Scientist: How does an antibody grip a surface where exposed methionine and leucine lie among charged side chains and open backbone groups? It has to cover the greasy part while giving the polar parts partners in exchange for water.

The target is an archaeal HPr family phosphocarrier protein: MERTVTIVPEAGLHARPASKFVQTANEYDAEVTIEKIDGDGGPVNAASMLSVTSLNAAHGDEVRLAAEGDDAEAALDALEEILSTPEAGDDGDDGNDGDGE

The starting antibody Fv is: VH: QVQLQQSGPRLVRPSQTLSLTCAISGDSITAGVYGWSWIRQSPSRGLEWLGRTLPFDPEYNDYAVSVKSRITVNPDTSRNQFTLQLNSVTPEDTALYYCAREEEGPEGKYGLYIDYWGQGTLVTVSS VL: QSALTQPASVSGSPGQSITISCTGTSSEFGKKNVINWYQQHPDKAPKVLLYEYSKRASGVSSRFSGSKSGNTASLTISGLQAEDQADYHCSSSRLFRPRVFGGGTKLTVL

Structure prediction before any mutation:
Amino acid sequence: MERTVTIVPEAGLHARPASKFVQTANEYDAEVTIEKIDGDGGPVNAASMLSVTSLNAAHGDEVRLAAEGDDAEAALDALEEILSTPEAGDDGDDGNDGDGE
Amino acid sequence: QVQLQQSGPRLVRPSQTLSLTCAISGDSITAGVYGWSWIRQSPSRGLEWLGRTLPFDPEYNDYAVSVKSRITVNPDTSRNQFTLQLNSVTPEDTALYYCAREEEGPEGKYGLYIDYWGQGTLVTVSS
Amino acid sequence: QSALTQPASVSGSPGQSITISCTGTSSEFGKKNVINWYQQHPDKAPKVLLYEYSKRASGVSSRFSGSKSGNTASLTISGLQAEDQADYHCSSSRLFRPRVFGGGTKLTVL
Repeated sequence: MERTVTIVPEAGLHARPASKFVQTANEYDAEVTIEKIDGDGGPVNAASMLSVTSLNAAHGDEVRLAAEGDDAEAALDALEEILSTPEAGDDGDDGNDGDGE
Repeated sequence: QVQLQQSGPRLVRPSQTLSLTCAISGDSITAGVYGWSWIRQSPSRGLEWLGRTLPFDPEYNDYAVSVKSRITVNPDTSRNQFTLQLNSVTPEDTALYYCAREEEGPEGKYGLYIDYWGQGTLVTVSS
Repeated sequence: QSALTQPASVSGSPGQSITISCTGTSSEFGKKNVINWYQQHPDKAPKVLLYEYSKRASGVSSRFSGSKSGNTASLTISGLQAEDQADYHCSSSRLFRPRVFGGGTKLTVL
């Protein structure tokens, strides 16, 4: 089962966003991999901080998520949401709340 | 060569706070994606992992359930060290305390192992 | 969260092989968990022998090997030597979860 996702967080997959991503991957039993679509750094284990941070995936990059296991769809849904959601404060709008960074 | 050097008091009175420091040499506490943890050892409980800090994710902390209400583990990146604070100690907290570095295996496939340990600090909690 | 169960002691003669077991539940042996093994000589800090069930840490002799079957991990020491006399600890680890240690096994070399 696969998903192609464009990375939305302005900072990309660095220390804190990468930690949220890897932590979420570790909550599921599915084996999940991530790779940059236009890069040569993959596929790597989505449940590994070392692997995910070494991918150097940035804002605007496309990545391929692949999962196998009984909860694969739930895992991909959760991971896609993390990658597709701006970081708190990313949009800079003061109309609601954007100051969570 | 990475080394972990511990410091702190060896005698603490009941109800006080136990504070230990682990200084890191040979690498930066912010280099890589390491966990930095405290472990204690006693004859009655053997090795007991207490808690971890992740300098790359300061909002994330893991603590053992047995001490979760009393423990804090913090990095001090400017001094290249991390600390243990254990509040409201009792004689049951008497133990040999170790600091440690936790890392993933070289291929980043599975969980953590401890690759460096501090020298150990025997802390006695007594009146 | 269950403790990992190890035999309290094992013994062997120089040149023999011995095996130390480490048994837990699915909590300690989940898909995202790994078992590590640590050696501890008297009055010294532990040091890692094996990670990810069977992979040797840098500088560890090939006499040390590891395996897993179900919810049991095993450390095997072949060609037993006097300096192998020590305490041996297994540990279950999962990224972003508390670590658990076994009770430890004292190995005596006769």

Colleague: The structures and binding outcomes are all computed, and none of these antibodies has been made or assayed. HC and LC mark the binder's heavy and light chains, each numbered sequentially, and residues without a chain label are the target's.

Scientist: What happens with glycine in place of HC Lys109, in CDR-H3?

Colleague: Predicted binding is improved, and this mutant becomes the current lead. The lysine hydrogen-bonds to Asn45 through its backbone, whereas the glycine here only grazes Asn45 and Ser48. No added contact explains the gain, though glycine's flexibility may let the loop settle more comfortably.

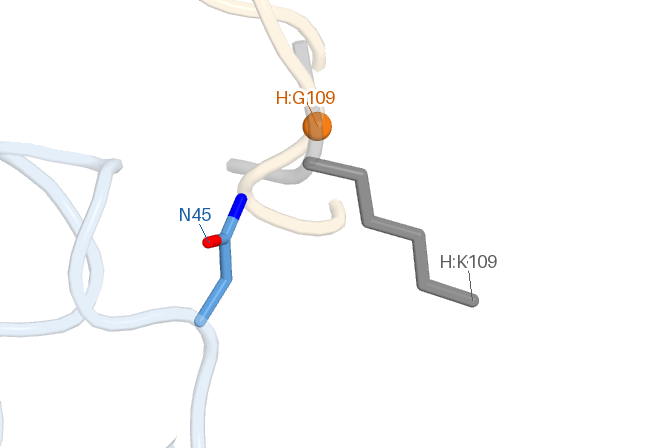
Glycine in place of HC Lys109, with the old side chain in gray, the new residue in orange and the target's Asn45 in blue. In every panel, a dashed line is a polar contact in that particular model; the discussion ignores those that don't recur across predictions.

Scientist: And threonine in place of LC Val34, in CDR-L1?

Colleague: Predicted binding is unchanged, so valine stays. The two are similar in shape, and neither keeps up a contact with the target.

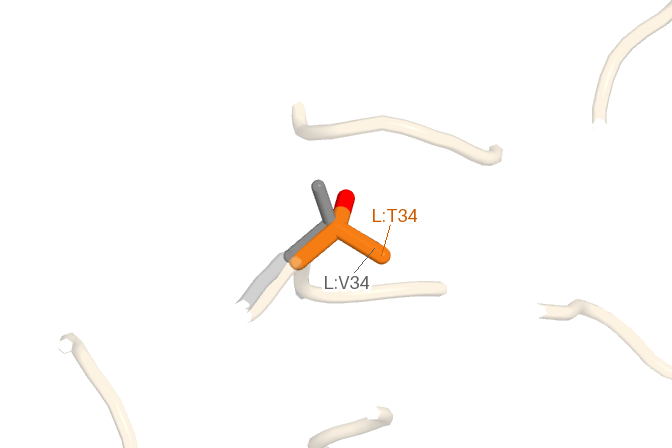
Threonine in place of LC Val34, with no target residue near enough to draw.

Scientist: What about leucine in place of HC Gly105, in CDR-H3?

Colleague: That mutant is predicted to bind far worse and is set aside. Glycine brushes Leu50, while leucine finds no lasting partner. HC Glu104 gains packing against Leu50, but LC Phe96 loses Met49. The loop may have to shift to accommodate a side chain here.

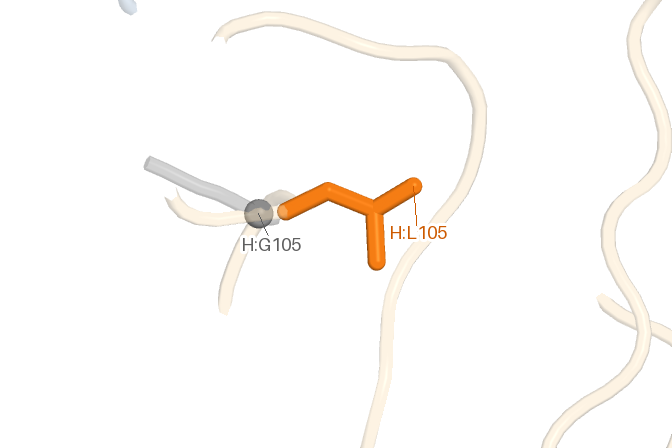
Leucine in place of HC Gly105, with no target residue in drawing range.

Scientist: Suppose we have tyrosine in place of HC Pro106, in CDR-H3, and serine in place of LC Arg94, in CDR-L3?

Colleague: The pair is computed to be strongly unfavorable, and neither is kept. The proline's light touch on Leu50 and the arginine's hydrogen bond to the Asn26 backbone both go, and neither replacement engages the target. HC Tyr60 gains Ser19, but packing is lost between HC Phe56 and Ser19, HC Glu59 and Arg16, and LC Phe96 and Met49. Either edit could be responsible.

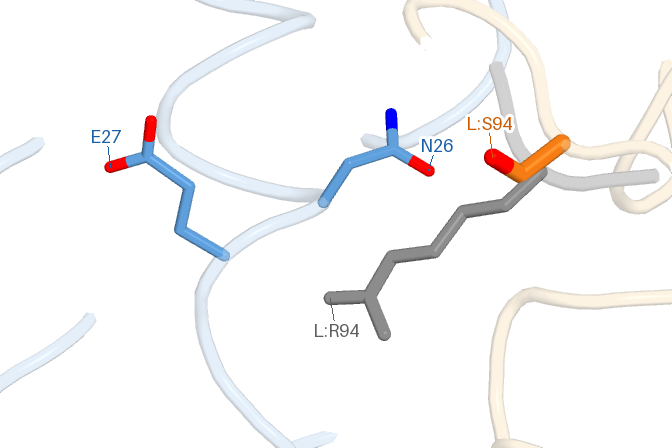
Serine in place of LC Arg94, shown with the target's Asn26 and Glu27.

Scientist: How does arginine in place of HC Glu59, in CDR-H2, fare?

Colleague: It is predicted to bind better and joins HC Gly109 in the current lead. Glutamate forms a salt bridge with Arg16, while arginine still packs there but brings a like charge close. Meanwhile HC Tyr60 gains Ser19 and Lys20, LC Phe96 gains Asn26, and HC Phe56 loses Ser19. The rearranged packing may outweigh the repulsion, and shedding a negative charge may suit a target that is acidic overall.

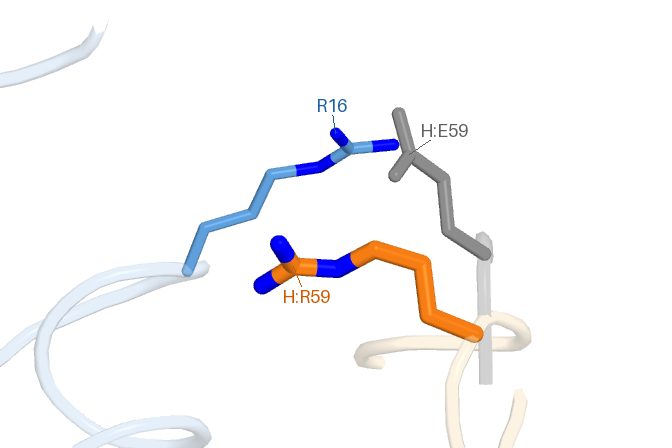
Arginine in place of HC Glu59, beside the target's Arg16.

Scientist: What about glutamate in place of HC Arg59, with arginine in place of LC Lys31, in CDR-L1?

Colleague: Predicted binding is reduced, so the current lead stands. The salt bridge to Arg16 returns, and LC Arg31 adds one to Glu31 while resting on Asp29 as lysine does. However, HC Tyr60 loses its packing on Ser19, Lys20 and Gln23, for which the salt bridges apparently don't compensate.

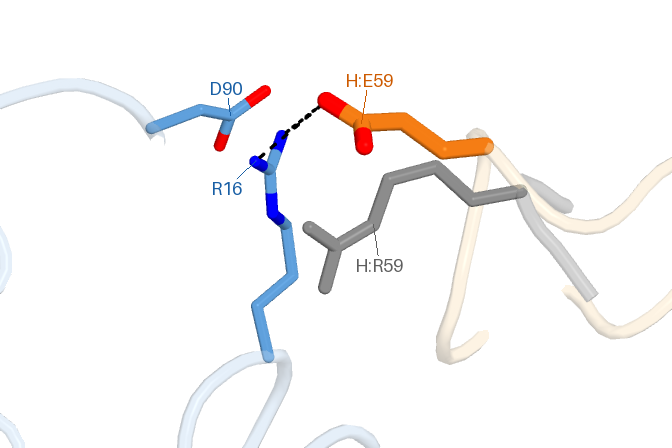
Glutamate in place of HC Arg59, with the target's Arg16 and Asp90.

Scientist: And glutamate in place of HC Arg59 together with serine in place of HC Gly109?

Colleague: Predicted binding is sharply reduced, and both edits are dropped. In the current lead, HC Gly109 does make a backbone hydrogen bond to Asn45, whereas serine only skims Asn45 and Ser48. Despite the restored bridge to Arg16, HC Tyr60 loses Ser19 and Lys20, and HC Glu104 stops packing against Met49. Serine probably adds to the cost of glutamate, though it isn't examined alone.

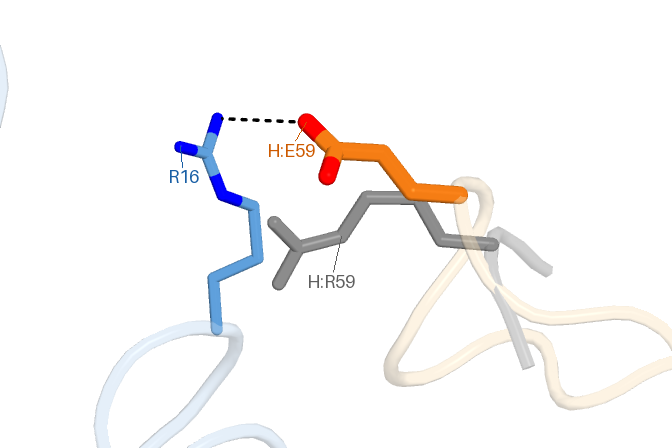
Glutamate in place of HC Arg59, next to the target's Arg16.

Scientist: What comes of phenylalanine in place of HC Leu54, in CDR-H2, plus threonine in place of HC Glu103, in CDR-H3?

Colleague: Together they are computed to be favorable, and both enter the current lead. Neither position holds a target contact before or after. Asn26 gains LC Lys32 as a packing partner and loses LC Phe96, while HC Tyr60 leaves Lys20. These contacts don't explain the gain. An effect on loop shape is plausible, but neither edit can take sole credit.

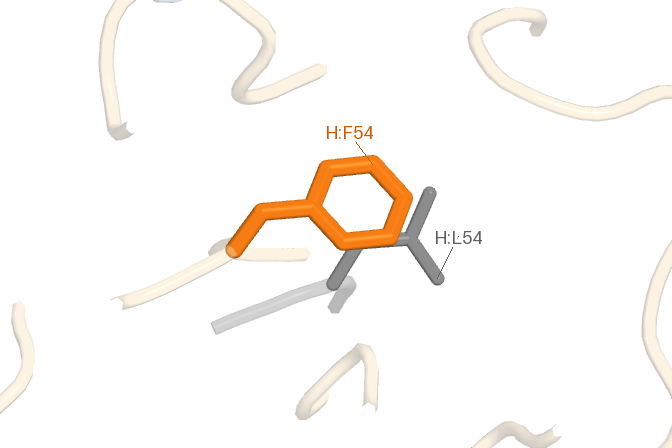
Phenylalanine in place of HC Leu54, with no target residue close enough to show.

Scientist: How about aspartate in place of HC Pro58, in CDR-H2?

Colleague: The edit is computed to be neutral, so proline remains. Proline has no stable contact, and aspartate just reaches Arg16. Neighboring HC Asp57 gains packing and a salt bridge with Arg16, to no evident benefit.

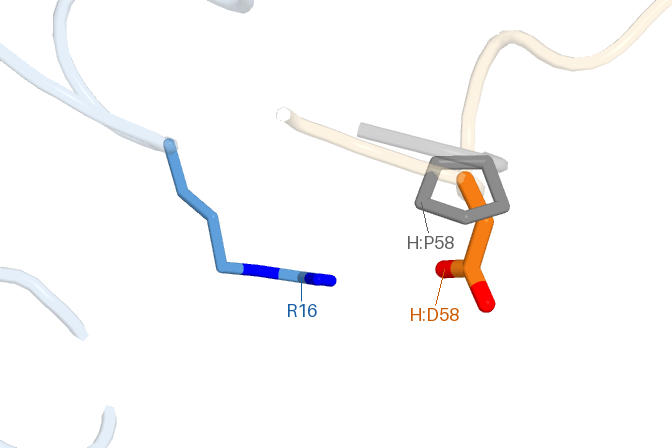
Aspartate in place of HC Pro58, near the target's Arg16.

Scientist: And tyrosine in place of LC Arg97, in CDR-L3?

Colleague: This mutant is predicted to bind about as well and isn't adopted. A salt bridge to Glu27 gives way to glancing contact with Asn26 and Glu27, and LC Lys32 gains packing on Ala47. That bridge seems dispensable.

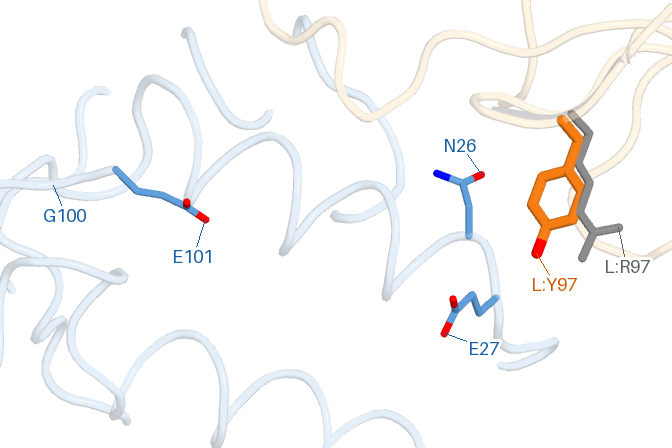
Tyrosine in place of LC Arg97, with the target's Asn26, Glu27, Gly100 and Glu101.

Scientist: What does phenylalanine in place of HC Val33, in CDR-H1, do?

Colleague: It leaves predicted binding unchanged, and valine is retained. Valine lies against both Met49 and Leu50. The ring keeps only Met49, which LC Phe96 loses, so extra hydrophobic bulk appears to buy nothing.

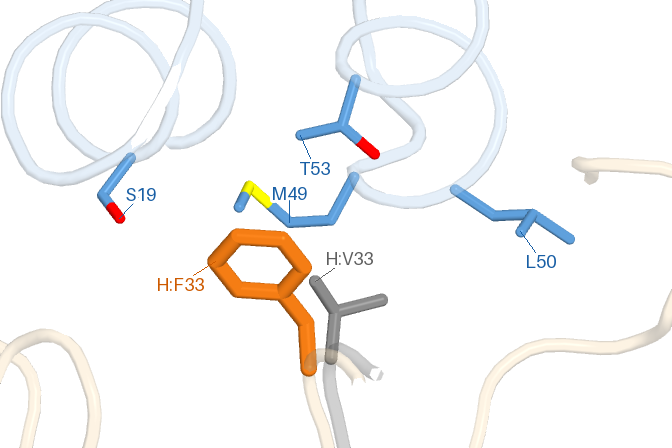
Phenylalanine in place of HC Val33, with the target's Ser19, Met49, Leu50 and Thr53.

Scientist: What about histidine in place of HC Pro58 and valine in place of HC Gly105?

Colleague: The combination is predicted to bind worse and is discarded. Neither new residue settles against the target, and glycine's faint contact with Leu50 disappears. HC Tyr60 gains Lys20, while LC Lys31 loses Asp29. Given the leucine mutant, I suspect the valine, though histidine may contribute.

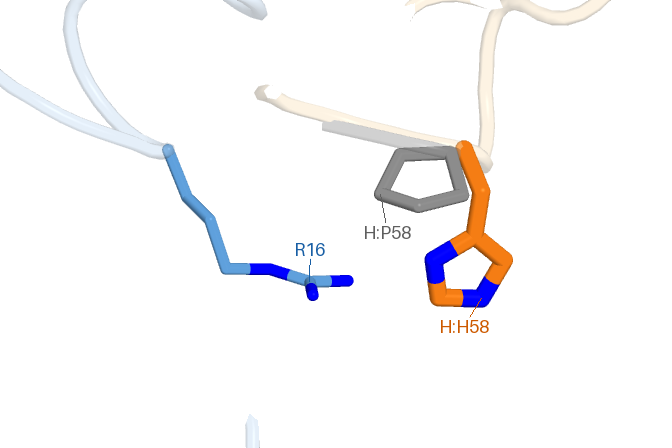
Histidine in place of HC Pro58, shown with the target's Arg16.

Scientist: And lysine in place of LC Arg97?

Colleague: Predicted binding holds level, so arginine stays. Lysine supplies the same positive charge and preserves the salt bridge to Glu27.

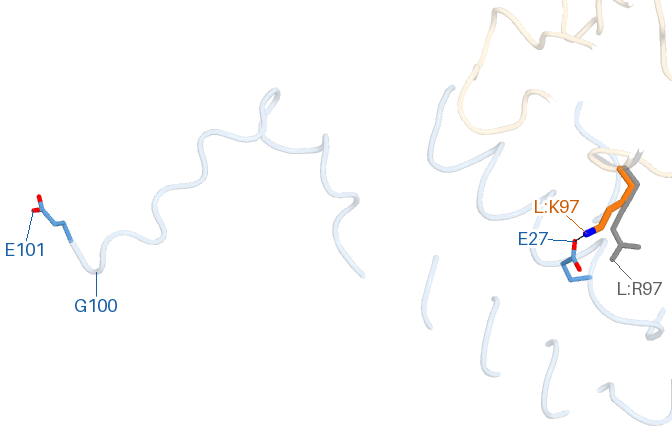
Lysine in place of LC Arg97, with the target's Glu27, Gly100 and Glu101.

Scientist: How does tyrosine in place of HC Arg59 compare?

Colleague: It makes no appreciable difference to predicted binding, and the current lead keeps arginine. Tyrosine lies against Arg16 without the like charge, HC Asp57 gains packing and a salt bridge there, and LC Lys32 picks up Ala47. Since a neutral ring does as well, arginine's advantage over glutamate probably doesn't require positive charge.

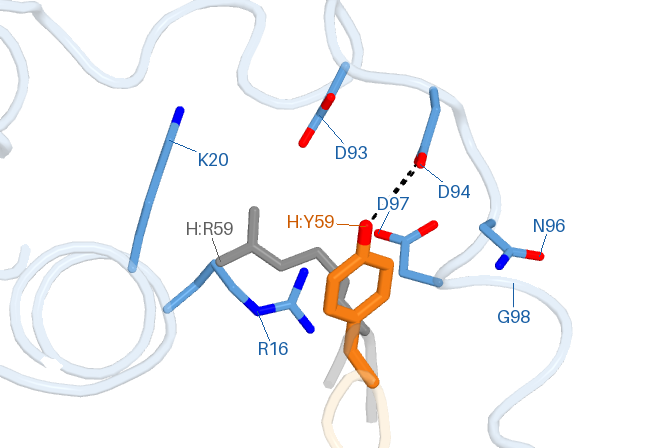
Tyrosine in place of HC Arg59, among target residues including Arg16, Lys20 and Asn96.

Scientist: What about isoleucine in place of HC Asn61, in CDR-H2, with phenylalanine in place of HC Tyr110, in CDR-H3?

Colleague: That pair is computed to be unfavorable and isn't carried forward. Isoleucine gives up asparagine's slight contact with Asp99 and Gly100. Phenylalanine covers Asn45 and Ala47 as tyrosine does, and LC Lys32 gains Ala47. Both edits remove polar groups, but the contacts don't reveal which matters.

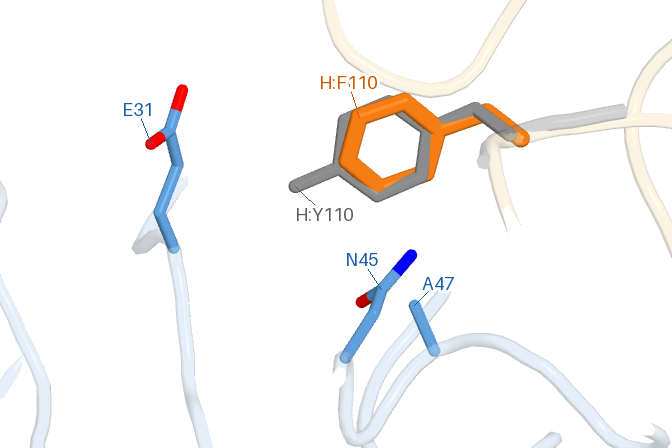
Phenylalanine in place of HC Tyr110, with the target's Glu31, Asn45 and Ala47.

Scientist: Which design comes out best overall?

Colleague: The one with HC Phe54, HC Arg59, HC Thr103 and HC Gly109. It is predicted to bind far better than the start, and its interface is modelled with confidence.

Its sequence is: VH: QVQLQQSGPRLVRPSQTLSLTCAISGDSITAGVYGWSWIRQSPSRGLEWLGRTFPFDPRYNDYAVSVKSRITVNPDTSRNQFTLQLNSVTPEDTALYYCARETEGPEGGYGLYIDYWGQGTLVTVSS VL: QSALTQPASVSGSPGQSITISCTGTSSEFGKKNVINWYQQHPDKAPKVLLYEYSKRASGVSSRFSGSKSGNTASLTISGLQAEDQADYHCSSSRLFRPRVFGGGTKLTVL

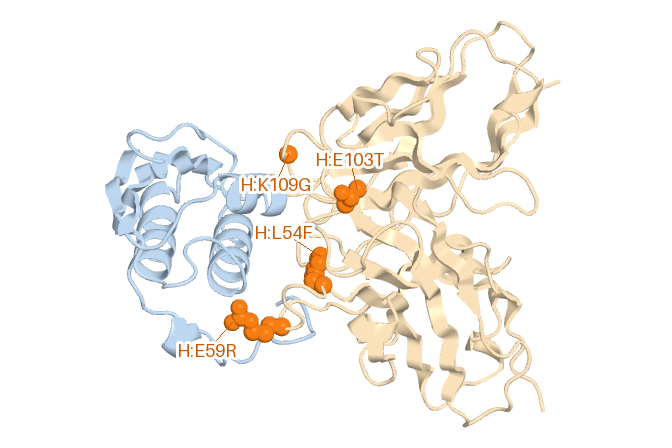
The whole final complex, with the target pale blue, the binder pale orange and the side chains that differ from the start as orange spheres.

Scientist: So what does this target want from a binder?

Colleague: The predictions favor hydrophobic cover for Met49 from HC Val33, HC Phe56 and LC Phe96, with hydrogen bonds around it. The carboxylate of HC Glu104 meets Ser48 and the backbone of Met49 and Leu50, HC Asp57 bonds to Ser19, and the backbones of HC Gly108 and HC Gly109 meet Asn45. Long basic donors reach the target's backbone, LC Lys32 at Ala25, Tyr28 and Ala30, and LC Arg94 at Asn26. Aromatic rings add packing, HC Tyr60 on Ser19 and Gln23, and HC Tyr110 on Asn45 and Ala47. Most of these roles rest on modelled contacts rather than isolated edits.

The mutants' predicted binding favors glycine at HC 105 and 109, arginine or tyrosine at HC 59, and HC Phe54 paired with HC Thr103, while LC 97 is tolerant. It argues against bulk at HC 105, glutamate at HC 59, and the paired replacement of HC Pro106 and LC Arg94, or of HC Asn61 and HC Tyr110. Nor do the predictions favor adding salt bridges at the expense of nearby packing.